The target is an HMA domain-containing protein from Zooshikella ganghwensis, or possibly one domain of it: MQCELSQHQLLIEGAGCASCVGKIENALKQVPGVQQATMNFAQRMVEVSGSVTDTQLINAVGCGSFLTTSNYPI

The starting design is an 87-residue minibinder: SLPSIEDFKNPADIDIIANGVPNIRKNLKELSLDQLRELRDGVDNDIRIVDSLGKRVGAEKEAAATLKDLRDLRRDTEDLIAARAAS

The site on the target takes in loop residues G16 and C17, the helical stretch from A18 to N26, and a neighbouring patch from T38 to R44 that includes F41 and A42. All structures and binding outcomes here are computed, and none has been measured. Each variant is built on and compared with the baseline, the best design so far.

Is E6D a predicted upgrade over the starting design?

Prediction: No, it's a sideways move. Binder position 6 lies in a loop, and neither glutamate nor the shorter aspartate makes steady contact with the target.

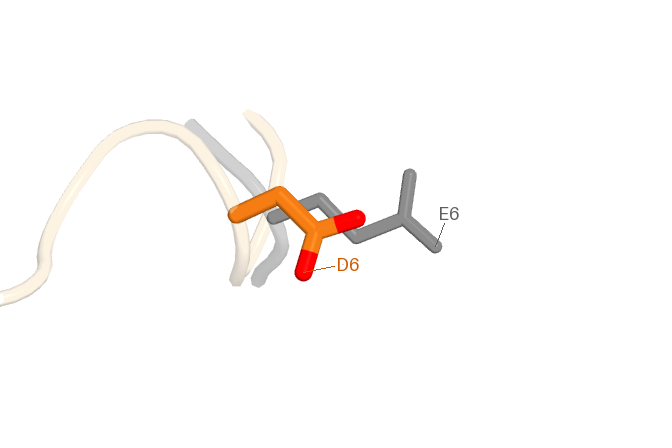
E6D, with the old side chain gray and the new one orange; target residues, blue in these close-ups, are too distant to appear here. The close-ups each come from a single predicted structure, whose polar contacts are dashed; the text follows the consensus of the predictions, so the two can differ.

Might the I16L and I17V variant be expected to bind more poorly?

Prediction: No, binding should be similar. In the binder's first helix, L16 keeps isoleucine's contacts with target G22 and N26 and also touches K23, while V17 still rests on target S19. These spots seem to tolerate modest changes in hydrophobic shape.

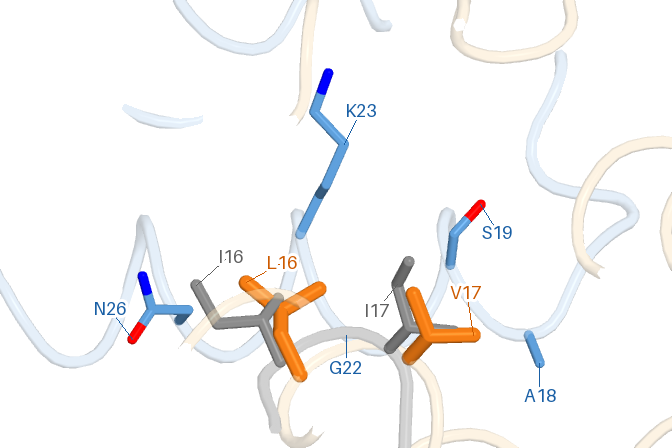
I16L and I17V with target A18, S19, G22, K23 and N26.

Would you expect K29R to help the binder engage the target?

Prediction: No, engagement seems unaffected. This first-helix position keeps its positive charge and has no lasting target contact with either side chain.

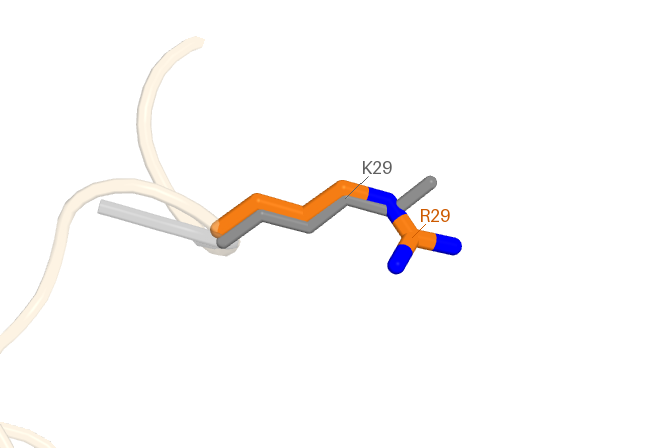
K29R, with no target residue near enough to draw.

Suppose L31I and E38Q were present. Would this become a poorer binder?

Prediction: No, about as good as before. In the loop after the binder's first helix, I31 lies against target F41 and A42 just as leucine does. In the second helix, Q38 gives up glutamate's salt bridge to target R44 and only grazes R44 and G16. The bridge looks dispensable, though the two substitutions could offset each other.

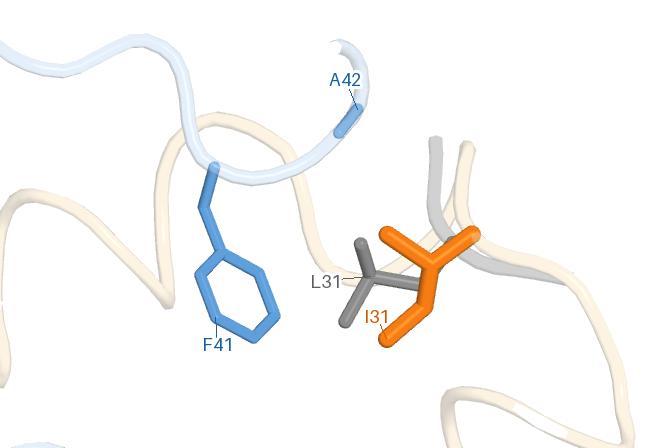
L31I with target F41 and A42.

If the binder carried D41L, would its predicted binding get stronger?

Prediction: No, it would stay about the same. Neither residue at this position in the binder's second helix holds a contact with the target, so the added hydrophobic surface seems to go unused.

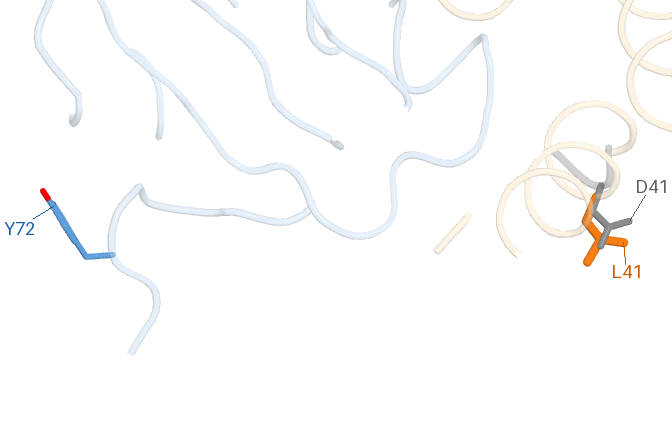
D41L with target Y72.

Is D46Y expected to be affinity-enhancing, affinity-reducing or affinity-neutral?

Prediction: Strongly affinity-reducing. From the binder's second helix, D46 nestles against target A18 and S19, hydrogen bonding to their backbone and to the serine side chain. A carboxylate suits the start of a helix, where backbone NH groups lack partners. Tyrosine is bulky and uncharged, probably a poor match there, and the variant has no reliable modelled pose.

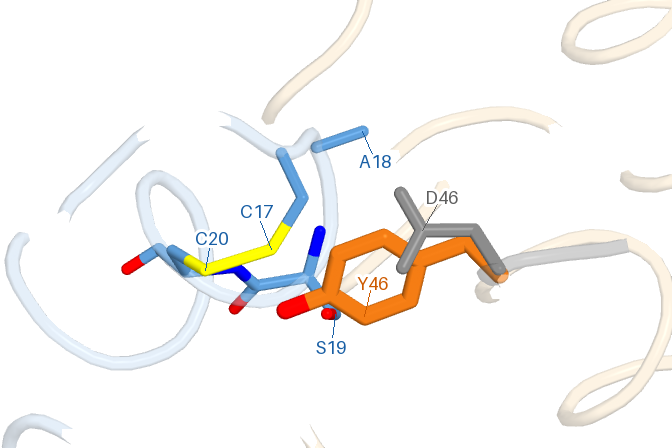
D46Y laid onto the earlier design's pose, with target C17, A18, S19 and C20.

Is P22R with Q35L a predicted upgrade over the baseline?

Prediction: Yes, a clear upgrade. In the binder's second helix, Q35 hydrogen bonds to the backbone of target A42, whereas L35 leans on both F41 and A42. Binder N27 also loses its hydrogen bond to the target F41 backbone, so hydrophobic packing may be worth more here than those polar links.

Binder position 22 has no steady target contact before or after, but removing a proline could stabilise the first helix. Neither substitution can take sole credit, and both enter the baseline.

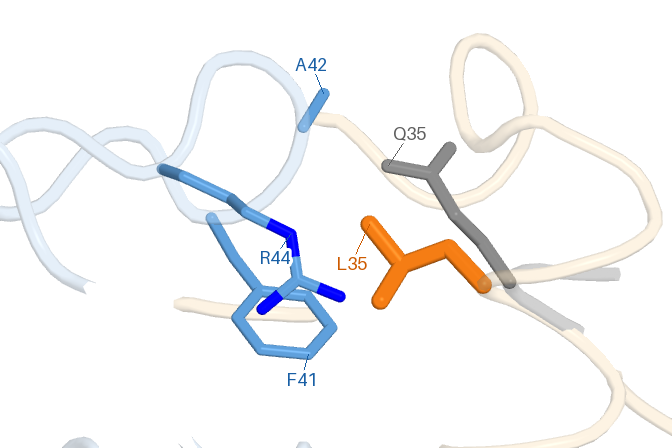
Q35L with target F41, A42 and R44.

Might the G42I and D46M variant be expected to bind more poorly?

Prediction: Yes, far poorer binding is expected. No convincing pose emerges. Binder G42, in the second helix, just brushes target G16 and C17, and isoleucine may crowd that loop. Methionine cannot reproduce D46's hydrogen bonds to target A18 and S19. Either change could be responsible.

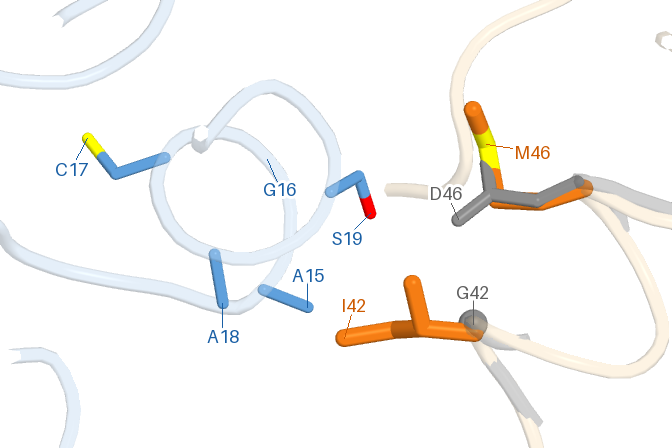
G42I and D46M with target A15, G16, C17, A18 and S19.

Would you expect I16A with D46W to help the binder engage the target?

Prediction: No, it should greatly hinder engagement. The placement of the binder becomes uncertain. Alanine removes most of a side chain that covers target G22, K23 and N26, and tryptophan puts a large ring where aspartate meets A18 and S19. The effects can't be separated, but the result fits the other replacements of D46.

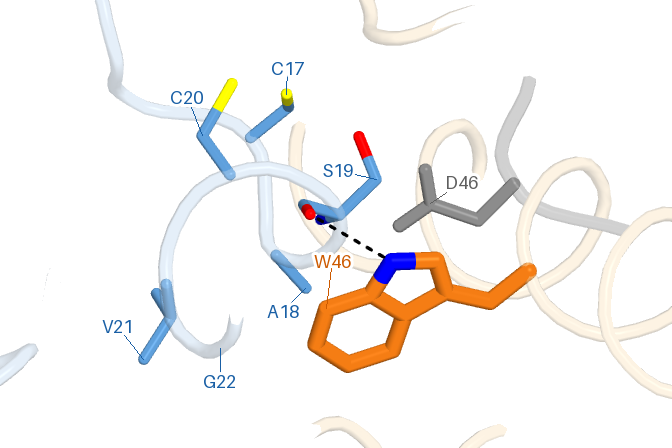
D46W with target C17, A18, S19, C20, V21 and G22.

Suppose L2P and L35V were present. Would this become a poorer binder?

Prediction: Yes, a plainly poorer one. In the binder's opening loop, P2 loses leucine's contact with target C17, although neighbouring P3 picks up target K23. The shorter V35 keeps target F41 but no longer reaches A42. Thinner packing at either spot could explain the decline.

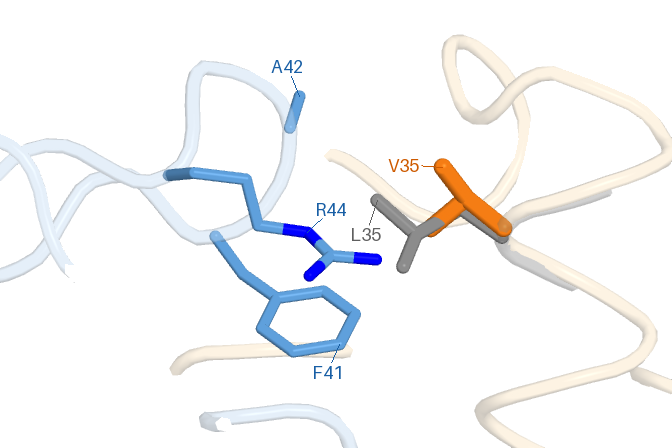
L35V with target F41, A42 and R44.

If the binder carried S1Y and V21Y, would its predicted binding get stronger?

Prediction: No, it would weaken sharply instead. The variant has no dependable pose. Binder S1, at the chain's tip, has no steady target contact, and binder V21, in the first helix, only skims target A18. Such sparse contacts don't explain the loss, though a tyrosine may be too large to fit.

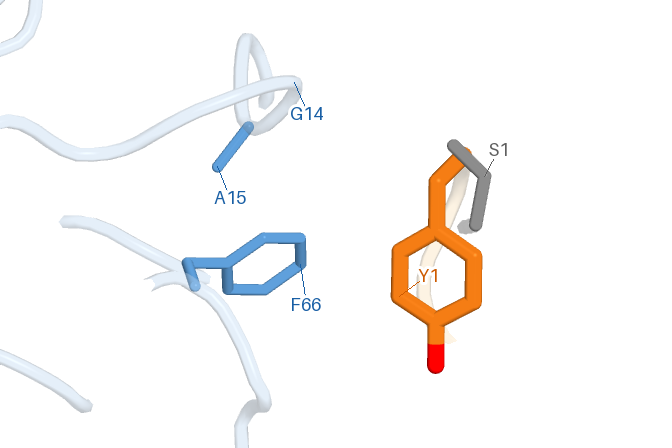
S1Y with target G14, A15 and F66.

Is D7E expected to be affinity-enhancing, affinity-reducing or affinity-neutral?

Prediction: Affinity-neutral. D7, in the binder's opening loop, hardly reaches target K23, while the longer glutamate forms a salt bridge with it. Binder L35 also gains a contact with target R44. Salt bridges near solvent often add little, since water already satisfies the charges, and that may apply here.

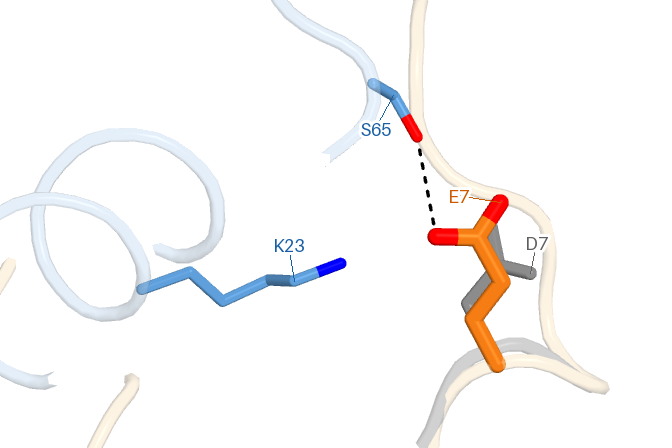
D7E with target K23 and S65.

Is F8I a predicted upgrade over the baseline?

Prediction: No, it's a major downgrade. From the binder's opening loop, F8 spans target S19 and K23, but isoleucine holds only K23. Both side chains are hydrophobic, so the ring's reach and broad, flat face are probably what matter.

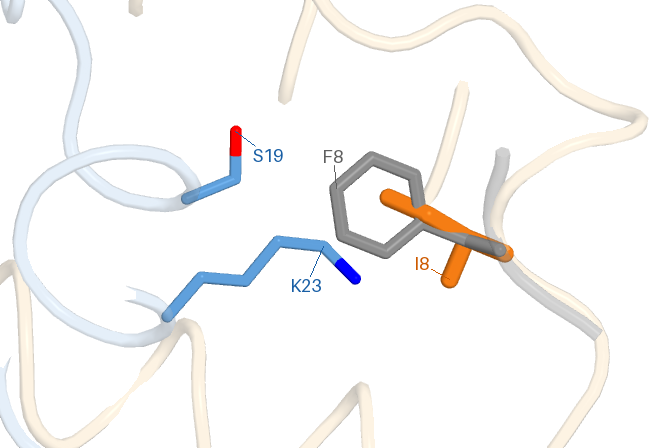
F8I with target S19 and K23.

Might the P3L and L31K variant be expected to bind more poorly?

Prediction: Yes, much poorer binding is expected. Binder P3 sits on target C17 and C20, whereas L3 touches S19, C20 and K23, and binder L2 loses C17 too. K31 keeps target F41 but loses A42, bringing a charge to a hydrophobic patch.

New contacts, a backbone hydrogen bond from binder D7 to target K23 and packing of binder V21 against target A18, do not make up the difference. The cause could be a less rigid opening loop, the lysine, or both.

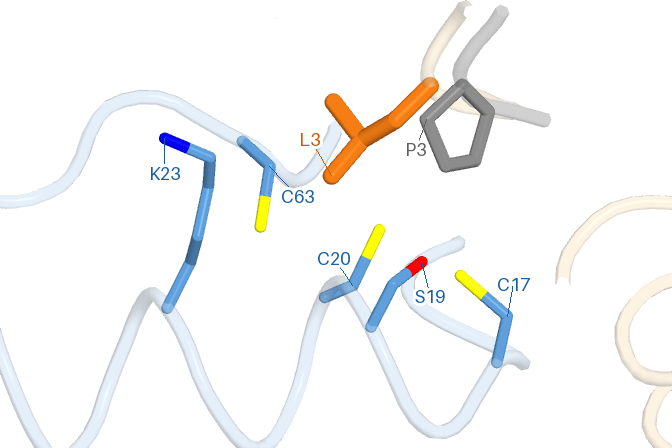
P3L with target C17, S19, C20, K23 and C63.

Would you expect L39V to help the binder engage the target?

Prediction: No, it should clearly hinder engagement. Both residues at this position in the binder's second helix touch target F41, so the contacts alone don't explain it. Valine may fill the space less snugly, and it is less suited to a helix.

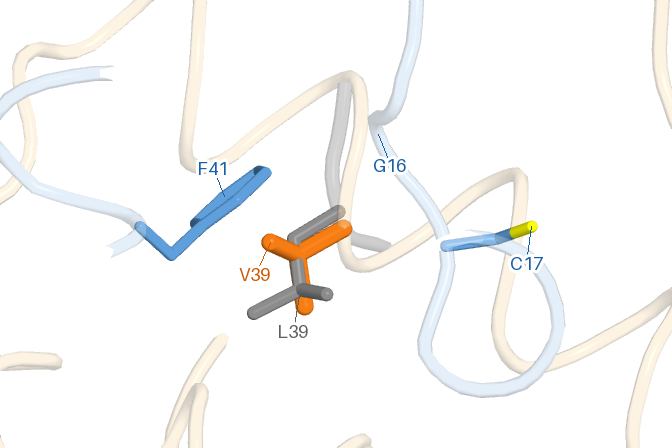
L39V with target G16, C17 and F41.

Suppose L31V were present. Would this become a poorer binder?

Prediction: No, a clearly better one, and it becomes the baseline. V31 keeps leucine's contacts with target F41 and A42, and binder L35 gains target R44. That gain also appears with D7E to no benefit, so it is an incomplete explanation. The smaller side chain may simply settle better in this loop.

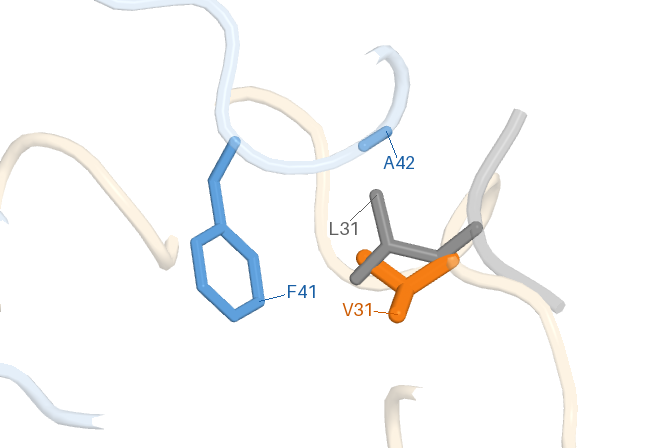
L31V with target F41 and A42.

The best design overall carries P22R, L31V and Q35L. It has a confidently modelled interface and is predicted to bind far better than the starting design.

Its sequence is: SLPSIEDFKNPADIDIIANGVRNIRKNLKEVSLDLLRELRDGVDNDIRIVDSLGKRVGAEKEAAATLKDLRDLRRDTEDLIAARAAS

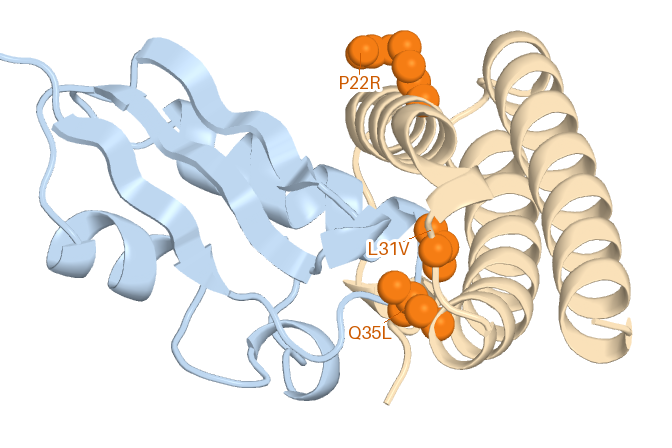
The final complex, with the target pale blue, the binder pale orange and side chains that differ from the start as orange spheres.

So what does this target want from a binder? At the start of its helix, by A18 and S19, the predictions favor a small, charged hydrogen-bond acceptor, the binder's D46. Along that helix they favor the aromatic F8 over target S19 and K23, with medium-sized hydrophobic residues at binder positions 16 and 17. Binder P3 on target C17 and C20 looks worth keeping, although it is never changed alone.

Around target F41, the predictions favor hydrophobic side chains of well-matched size: valine at binder position 31 and leucine at 35 and 39. Binder I24 also meets F41, and binder N23 hydrogen bonds to target E25 and the M39 backbone, but neither is tested.

The predictions argue against bulky, uncharged residues at binder position 46, losing the ring at 8 and shortening L39. Paired substitutions also suggest caution over extra bulk at 1, 21 or 42 and a charge at 31. Salt bridges to target K23 or R44 appear to offer little, as do the changes at binder positions 6, 29 and 41, which stay clear of the target.